# Reading a nanobody interface on an archaeal HD-domain protein

The target is an HD-domain-containing protein from Archaea, a family named for the conserved histidine and aspartate residues that typically bind metal. The binder is a nanobody (VHH). Numbering runs sequentially along each chain, so it won't match Kabat. Every structure and binding effect below is a computed prediction, and any of them could be wrong.

Target sequence: MNKRCEEVLRRYFAEVPFIIEKACELAESMLGEGSHGLSHTIRVLDLALQIGRVEGANLEVLALAAILHDIARPLEDKGRIKDHAQEGARIVRSFLSKLRYPHVDEVAHAIEAHRFSTNIEPRTLEAKILSDADKIDALGAIGIARVFMYAGEKGRSIEDSIKHFEEKILRLKDLMYTETGKRIAQERHKIVEEFVNILKKELI

Starting nanobody: QVQLVETGGGLVQPGGSLRLSCTASGFTSSIIASTWYRQAPGKQRELVAVIISMIDYTNYTDSVRGRFTISRDNTKNMVYLQMNSLKPEDTAVYYCNVNSRSSWGQGTQVTVSS

Folding the sequences together gives this model.
């Protein structure tokens, strides 16, 4: 099991379930580095479990969904947005069913619904929390860093990145489902808003 | 310590074929997924193909779908990438990976040129 995955999980589980260890191994073998790599997945796992503990979620379902939510992302061609949430859910259904996990559908649903662009509304607390946690990692200092990592990957200008902040990132705080998610998102939003205001002044 | 050795690269004309092989040694645990990546000059390393052994799952990036086939021989601990209908855009160093991104081989150069 990946050391970083283990470090997060030990804060929430006295004994990490076998199924979660296998999920970490799968994510580690499929995810690379970059704005949507393994580091992102580990941060989303920690955020989701923080929120889930406060909100009373099923932490096992939530951990599996968080660990596995982006595993199909590397299969998308660069510059094209495909339904990697659906392909990820397909892989996860097969994987968890082979391991005889009883809550396969709850994990798969959370993954299918975590992207707001899919028009699939989260129906469970765990799906709502994963959606919140994924958006929260796009906020704060780490969110700023991720925007520019992505811009470097895609050849985006600083000006196009500012447009992305204004059209999407600065609106994410209003898309939270949980009270805990709202509070974290509000705090991180302030950092992004200040950064964008300063950046716009320096570009002249 | 895991060691990865990629072979089978070379110079080929457009429309040609190559078969890449990957040997992995130093493993003592089950392999969950095996992958092929490639890196063109001046570009980031990108995923090309994946096989998830436990569920017989294979998939590919759109640019190689229908032309490349990933496969695995569990008895020899080998992973293959059959590359057909090669295009100049496929020119890159090809790397395999199994269970860990911290263990990269030297890769094998594929050059598609007329």
């Amino acid at each position: 099991m990946n050391k970083r995955c283990e470090e997060v999980l030990r804060r929430y589980f006295a004994e990490v379930p076998f199924i979660i260890e296998k999920a970490c191994e799968l994510a580690e073998s499929m995810l690379g580095e970059g704005s949507h790599g393994l580091s992102h997945t580990i941060r989303v796992l920690d955020l989701a479990l923080q929120i889930g503990r406060v909100e009373g979620a099923n932490l096992e379902v939530l951990a599996l969904a968080a660990i596995l939510h982006d595993i199909a992302r590397p299969l998308e061609d660069k510059g094209r947005i495909k339904d990697h949430a659906q392909e990820g859910a397909r892989i996860v259904r097969s994987f968890l069913s082979k391991l005889r996990y009883p809550h396969v559908d709850e994990v798969a649903h959370a993954i299918e619904a975590h992207r707001f662009s899919t028009n699939i509304e989260p129906r469970t607390l765990e799906a709502k929390i994963l959606s919140d946690a994924d958006k929260i990692d796009a906020l704060g200092a780490i969110g700023i860093a991720r925007v520019f990592m992505y811009a470097g990957e895609k050849g985006r200008s600083i000006e196009d990145s500012i447009k992305h902040f204004e059209e999407k990132i600065l609106r994410l705080k209003d898309l939270m489902y949980t009270e805990t998610g709202k509070r974290i998102a509000q705090e991180r939003h302030k950092i992004v808003e200040e950064f964008v205001n300063i950046l716009k002044k320096e570009l002249i | 310590q895991v060691q990865l050795v990629e072979t089978g690269g070379g110079l080929v004309q457009p429309g040609g074929s190559l078969r890449l092989s990957c040997t992995a040694s130093g493993f003592t645990s089950s392999i969950i997924a095996s992958t092929w990546y490639r890196q063109a000059p001046g570009k980031q390393r990108e995923l090309v193909a994946v096989i998830i052994s436990m569920i017989d799952y294979t998939n590919y990036t759109d640019s190689v779908r229908g032309r490349f086939t990933i496969s695995r021989d569990n008895t020899k601990n080998m992973v293959y990438l059959q590359m057909n209908s090669l295009k100049p855009e496929d020119t890159a160093v090809y790397y395999c990976n199994v269970n860990s991104r911290s263990s990269w081989g030297q890769g094998t150069q594929v050059t598609v040129s007329s």

## The site

The target surface is mostly helical, with loops around G32 and D77. It mixes greasy residues (L26, M30, L75, I91, F95) with acids (E25, E28, E33, E87) and a few bases (K22, R80, K98). At the start, the nanobody's CDR2 covers most of it: M54 lies on F95, K98 and L99, while Y57 hydrogen-bonds to E87. CDR1 and CDR3 add less.

Each round tests substitutions on the reference, meaning the best design so far.

## CDR1 and CDR2 against the helices

Round 1 is A33K + M54F. In CDR1, A33 only brushes target L26, S29 and M30; in CDR2, M54 covers F95, K98 and L99. For this variant, the predicted binding affinity declines sharply, so the reference stays. The model finds no trustworthy placement, so there are no new contacts to read. A long, charged lysine beside L26 and M30 may be part of the trouble, but the pair can't be separated.

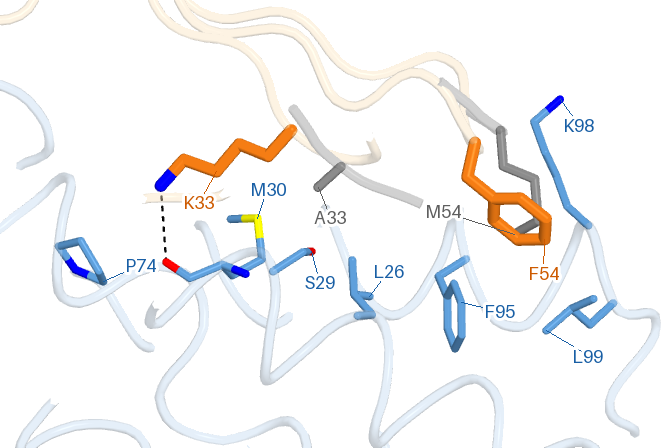
Close-up of A33K + M54F near target L26, M30, F95 and K98, with the old side chains gray, the new ones orange and the target's residues blue. Only one of the repeated predictions is pictured each time, with dashes for its possible hydrogen bonds; the description keeps to bonds found in a majority of the models.

Round 2 is I32R + S100P. CDR1's I32 sits against target K22, L26 and F95, while CDR3's S100 has no steady contact. Per the model, the pair probably boosts affinity for the target, and both substitutions carry forward. R32 now forms a salt bridge with E28 and lies along E25 and S29; P100 rests on S29, L31 and G32. Neighboring I31 picks up K22 and E25. Opposite charges meeting at E28 are a likely contributor.

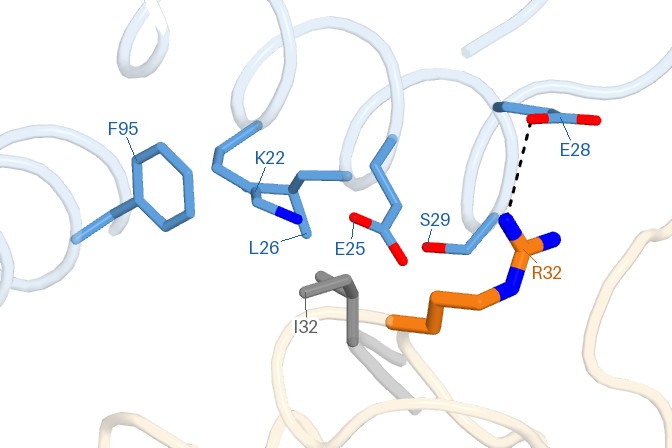
Close-up of I32R beside target E25, E28 and S29.

## CDR3 and the G32 loop

Round 3 is P100I + R101Y. P100 has the contacts just described, and R101 makes a salt bridge with target E28, plus side-chain hydrogen bonds to the backbone of E28 and L31. Taken together, these two appear to disfavor binding in the prediction, and the reference stays. The pose shifts: I100 moves to P74, Y101 makes a backbone hydrogen bond to K78, and CDR1 loses its hold on K22 and E25. Those losses probably matter.

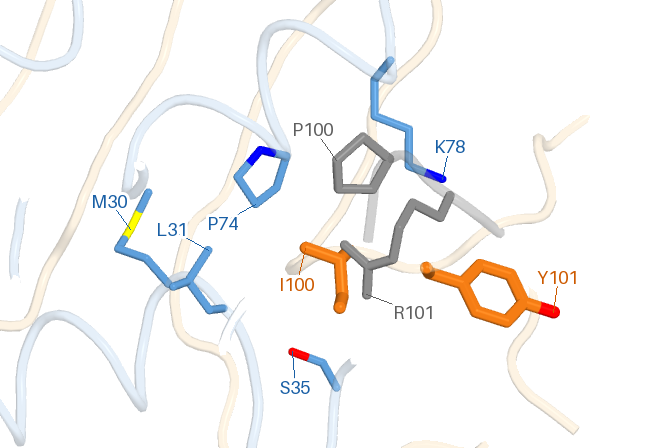
Close-up of P100I + R101Y near target P74 and K78, with the old binder laid onto the new pose.

Round 4 is S29F + N59L + N99R. CDR1's S29 hydrogen-bonds to target E25, CDR2's N59 sits on L75, and CDR3's N99 just grazes E28. This variant is predicted to bind the target less tightly than the reference, which stays. F29 only skims K22, L59 reaches L75 and I81, and R99 finds nothing steady. The binder's T61 also loses its hydrogen bond to D77. Fewer polar contacts may contribute, but three substitutions are tangled here.

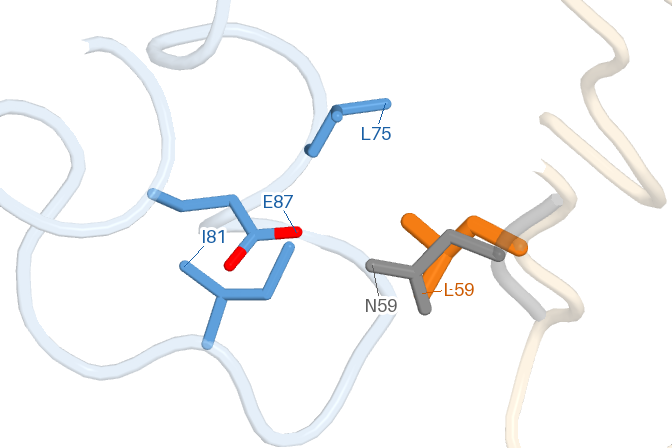
Close-up of N59L near target L75, I81 and E87.

Round 5 is M54V + R101S. M54 still covers target F95, K98 and L99, and R101 still holds E28. Standing against the reference, this set is predicted to underperform by a wide margin, and it is dropped. V54 touches nothing steadily, S101 makes a backbone hydrogen bond to K78, and the pose shifts away from CDR1's contacts with K22 and E25. Valine is shorter than methionine, which may explain the empty spot at 54.

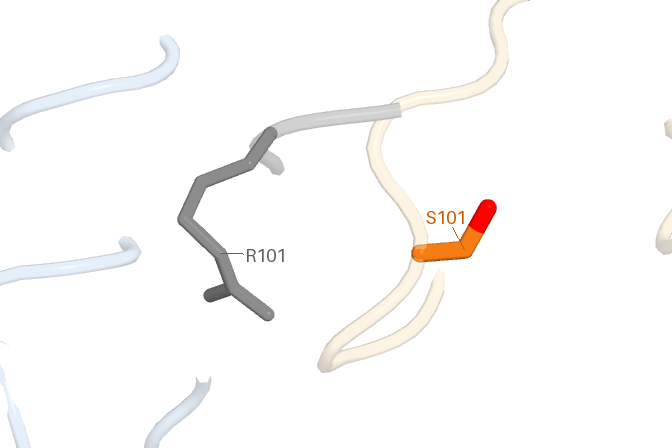
Close-up of R101S with the old binder laid onto the new pose, where no target residue is close enough to be drawn.

Round 6 is I31W + Y57W + R101K. I31 touches target K22, E25, L26 and F95; Y57 hydrogen-bonds to E87 and lies against I91; R101 pairs with E28. Basically, the trio pushes predicted binding downward, and the reference stays. W31 moves onto F95, K98 and L99, while M54 loses F95 and K98. W57 keeps its E87 hydrogen bond. K101 loses E28 and ends up near target R4, where like charges plausibly repel.

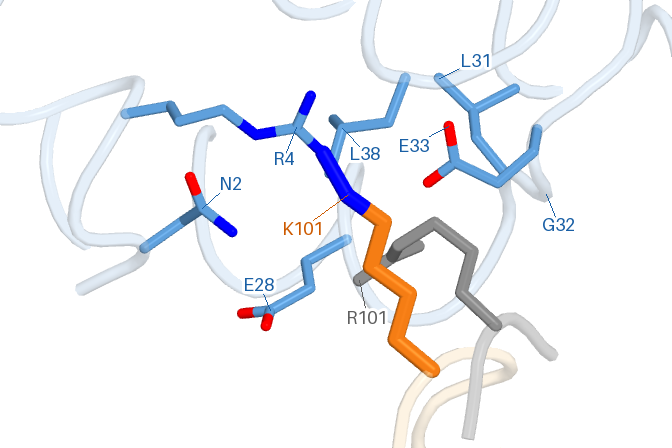
Close-up of R101K near target R4, E28, G32 and E33.

Round 7 is V98Q + R101S. V98 in CDR3 only skims target S29, and R101 has the E28 contacts already described. For this variant, the predicted binding affinity improves, and both substitutions carry forward. The salt bridge from 101 is gone, but S101 still sits against G32, E33 and L38, and N99 now rests on E28. Q98 grazes E28 and S29. Perhaps R32 already answers the charge on E28, making a second arginine dispensable.

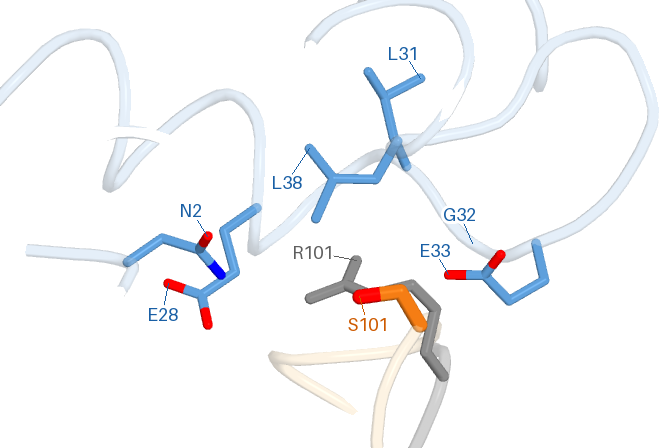
Close-up of R101S near target E28, G32, E33 and L38.

## Y57, R32 and the neighbors they lean on

Round 8 is Y57E + S101G. Y57 lies on target L75, E87 and I91 and hydrogen-bonds to E87; S101 sits against G32, E33 and L38. Per the model, the pair probably lowers affinity for the target, and by a lot, so the reference stays. No reliable placement comes out. Putting a negative glutamate opposite E87 is a likely problem.

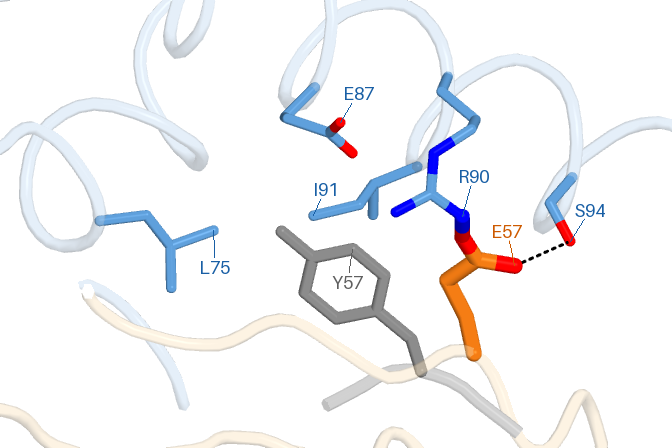
Close-up of Y57E near target L75, E87 and I91.

Round 9 is R32A + S101T. R32 holds its salt bridge with target E28, and S101 has the loop contacts above. Taken together, they appear to disfavor binding in the prediction, and the reference stays. The binder settles in a different pose, with A32 on S29 and M30 and T101 making a backbone hydrogen bond to K78. Alanine has no charge to offer E28, which fits the loss.

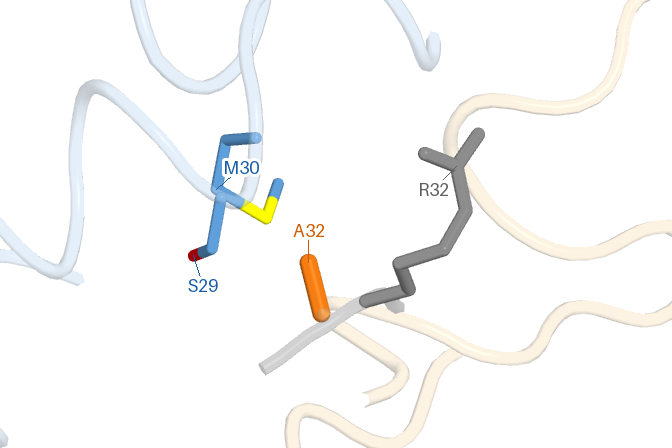
Close-up of R32A near target S29 and M30, with the old binder laid onto the new pose.

Round 10 is A33I + Y57S. A33 now makes a backbone hydrogen bond to target S29 and nestles against M30, while Y57 covers L75, E87 and I91. This variant is predicted to bind the target far less tightly than the reference, which stays. Again the model offers no dependable pose. Serine is too small to replace tyrosine's aromatic surface, a plausible part of the cost.

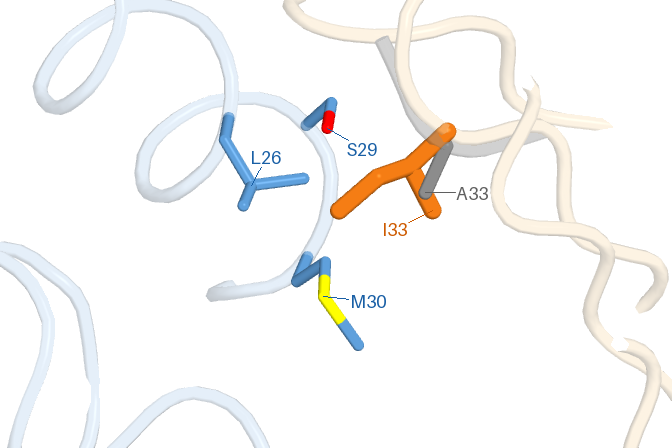
Close-up of A33I near target L26, S29 and M30, with the variant laid onto the earlier design's pose.

Round 11 is S29F + Q98V + P100R. S29 hydrogen-bonds to target E25, Q98 skims E28 and S29, and P100 sits on S29, L31 and G32. Standing against the reference, the set is predicted to underperform, and it is dropped. R100 actually gains contacts, including a side-chain hydrogen bond to the backbone of M30. F29 finds nothing steady, V98 only grazes S29, and I31, L47 and S101 each lose a contact. The contacts don't settle which change costs most.

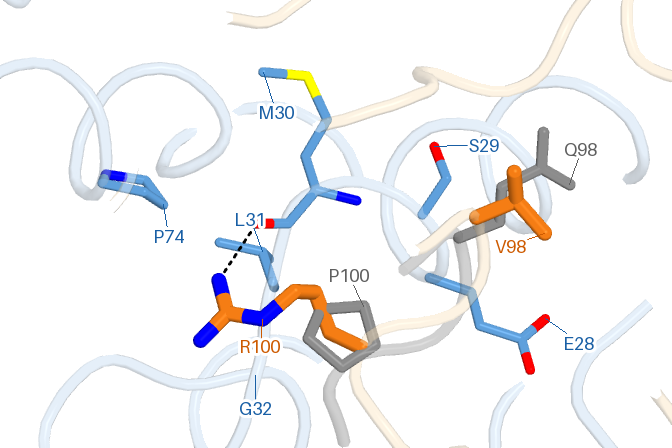
Close-up of Q98V + P100R near target E28, M30, L31 and G32.

Round 12 is N59Y + Q98Y. N59 lightly touches target L75, I81 and E87, and Q98 skims E28 and S29. Basically, the pair pushes predicted binding steeply downward, and the reference stays. Y59 lies on E87 and R90, Y98 only grazes K78, and the whole pose differs. Two much larger side chains may simply not fit the original arrangement.

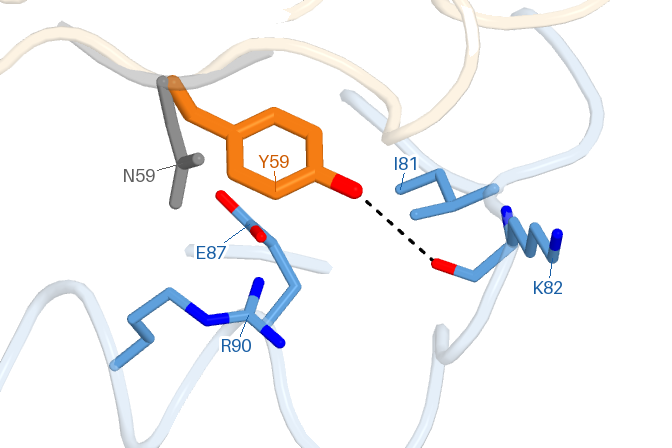
Close-up of N59Y near target E87 and R90, with the old binder laid onto the new pose.

Round 13 is R32L + A33K + Q98V. R32 pairs with target E28, A33 sits close against S29 and M30, and Q98 makes only light contact. For this variant, the predicted binding affinity declines sharply, and the reference stays. No trustworthy pose emerges. Leucine cannot pair with E28's charge, which may be one factor among three.

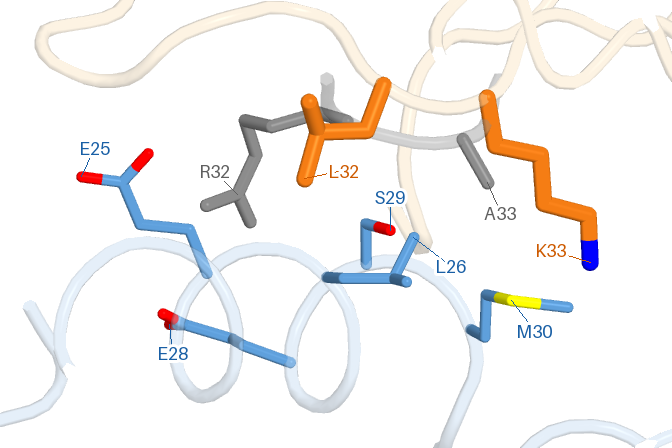
Close-up of R32L + A33K near target E25, E28, S29 and M30.

## F95, K98 and the loop edges

Round 14 is S29F + M54F + S102G. S29 hydrogen-bonds to target E25, M54 covers F95, K98 and L99, and CDR3's S102 touches nothing steadily. Per the model, the trio probably boosts affinity for the target, and all three carry forward. F54 keeps all of M54's contacts and adds a backbone hydrogen bond to K98, while I55 gains F95. F29 barely reaches E25, and G102 remains contact-free. Aromatic F54 against F95 is a reasonable explanation, though unisolated.

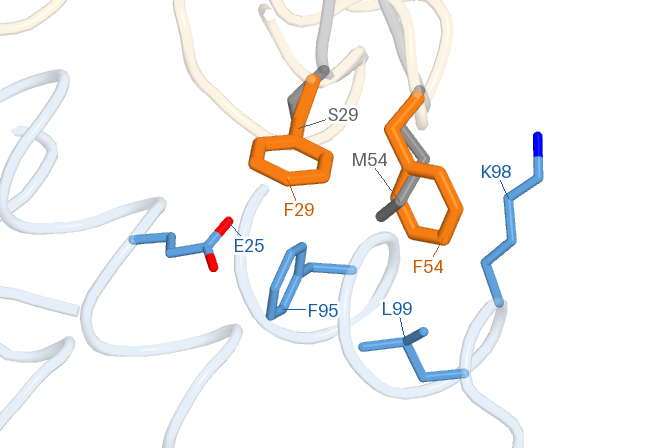
Close-up of S29F + M54F near target E25, F95, K98 and L99.

Round 15 is P100T + S101A. P100 rests on target S29, M30, L31 and G32, and S101 on G32 and L38. Taken together, the two appear to disfavor binding in the prediction, and the reference stays. Neither new residue keeps a steady contact, although N99's side chain gains hydrogen bonds to the backbone of S29 and L31. Threonine is more polar than proline, which may suit this contact less well.

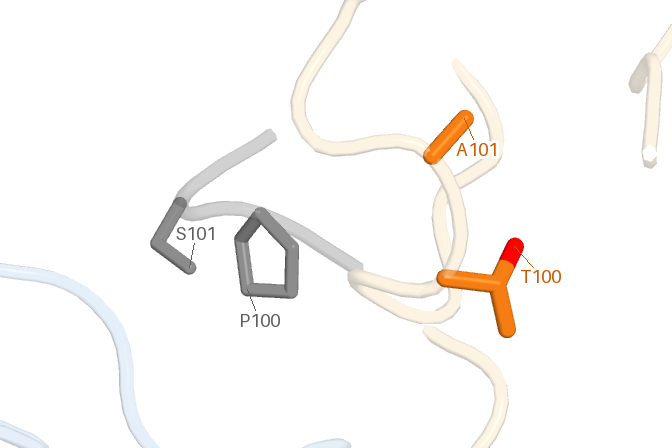
Close-up of P100T + S101A with the old binder laid onto the new pose, where no target residue is close enough to be drawn.

Round 16 is F29V + I55S. F29 barely meets target E25, while CDR2's I55 is nestled among I91, S94 and F95. This variant is predicted to bind the target far less tightly than the reference, which stays. V29 touches nothing steadily; S55 keeps S94, with a backbone hydrogen bond, but loses I91 and F95. Small, polar serine is a poor substitute for isoleucine's greasy surface here, a likely cause.

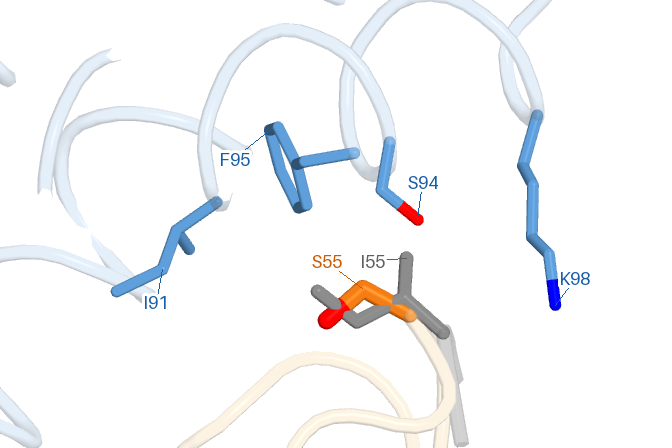
Close-up of I55S near target I91, S94 and F95.

Round 17 is A33V + P100E. A33 makes its backbone hydrogen bond to target S29, and P100 covers S29 through G32. Standing against the reference, this pair is predicted to underperform badly, and it is dropped. V33 still sits on S29 and M30 but loses the hydrogen bond. E100 only skims M30 and G32, and R32 lets go of E28. A new negative charge in this acidic neighborhood is a plausible culprit.

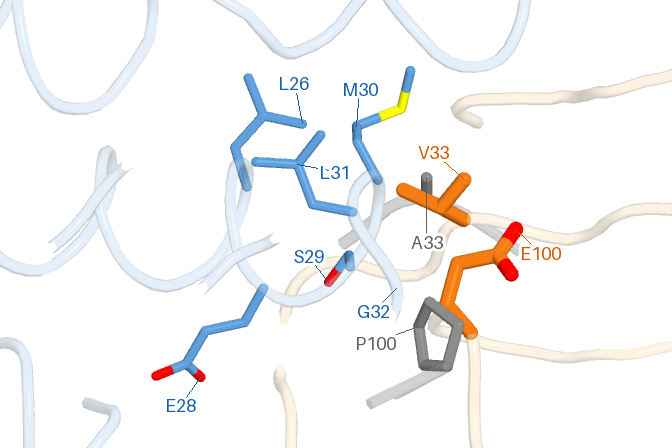
Close-up of A33V + P100E near target E28, S29, M30 and G32.

Round 18 is R32H + V50A. R32 bridges to target E28, and CDR2's V50 just grazes L75. Basically, the pair pushes predicted binding steeply downward, and the reference stays. H32 still lies along E25 and S29 but makes no salt bridge; A50 grazes L75 as before, and I52 loses M30. Histidine is mostly uncharged at neutral pH, so it is likely a weaker partner for E28.

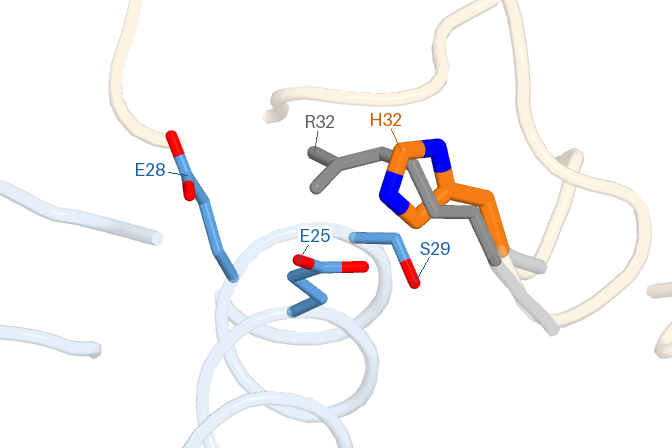
Close-up of R32H near target E25, E28 and S29.

The best design is therefore the one from round 14, predicted to bind far better than the start. It carries S29F, I32R, M54F, V98Q, S100P, R101S and S102G.

Final nanobody: QVQLVETGGGLVQPGGSLRLSCTASGFTFSIRASTWYRQAPGKQRELVAVIISFIDYTNYTDSVRGRFTISRDNTKNMVYLQMNSLKPEDTAVYYCNQNPSGSWGQGTQVTVSS

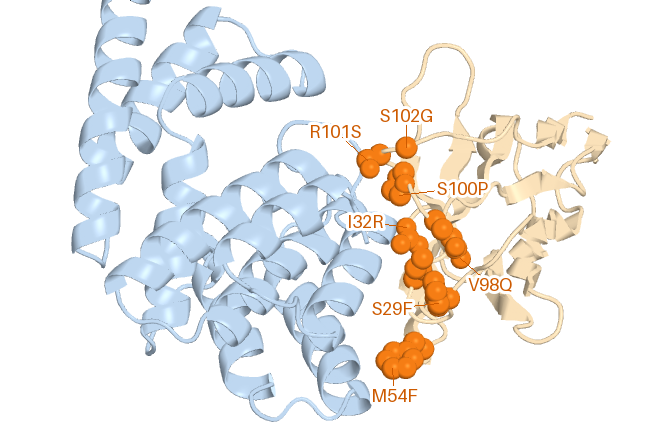
The whole final complex, with the target pale blue, the binder pale orange and the side chains that differ from the start shown as orange spheres.

## What this target wants from a binder

The predictions favor a positive charge at 32, facing E28: alanine, leucine and histidine all fall short there, though always alongside other substitutions. Next door, 33 should stay small, since every set with lysine, isoleucine or valine does much worse.

In CDR2, the predictions favor a large greasy residue at 54 against F95 and L99, with phenylalanine in the best design and valine in a losing pair. Keep isoleucine at 55 for I91 and F95, and tyrosine at 57, which combines aromatic surface with a hydrogen bond to E87. Asparagine at 59 also outlasts leucine and tyrosine.

In CDR3, proline at 100 is favored over isoleucine, arginine, threonine and glutamate, and serine at 101 fits the G32 loop. That serine also appears in a losing pair with M54V, so its value depends on context. The roles of F29, Q98 and G102 remain unclear, as they touch little.

Avoid adding negative charge near E28 or E87, bulk at 33, and small or polar replacements at 55 and 57. Most of these lessons come from combined substitutions, so test them singly before leaning on them.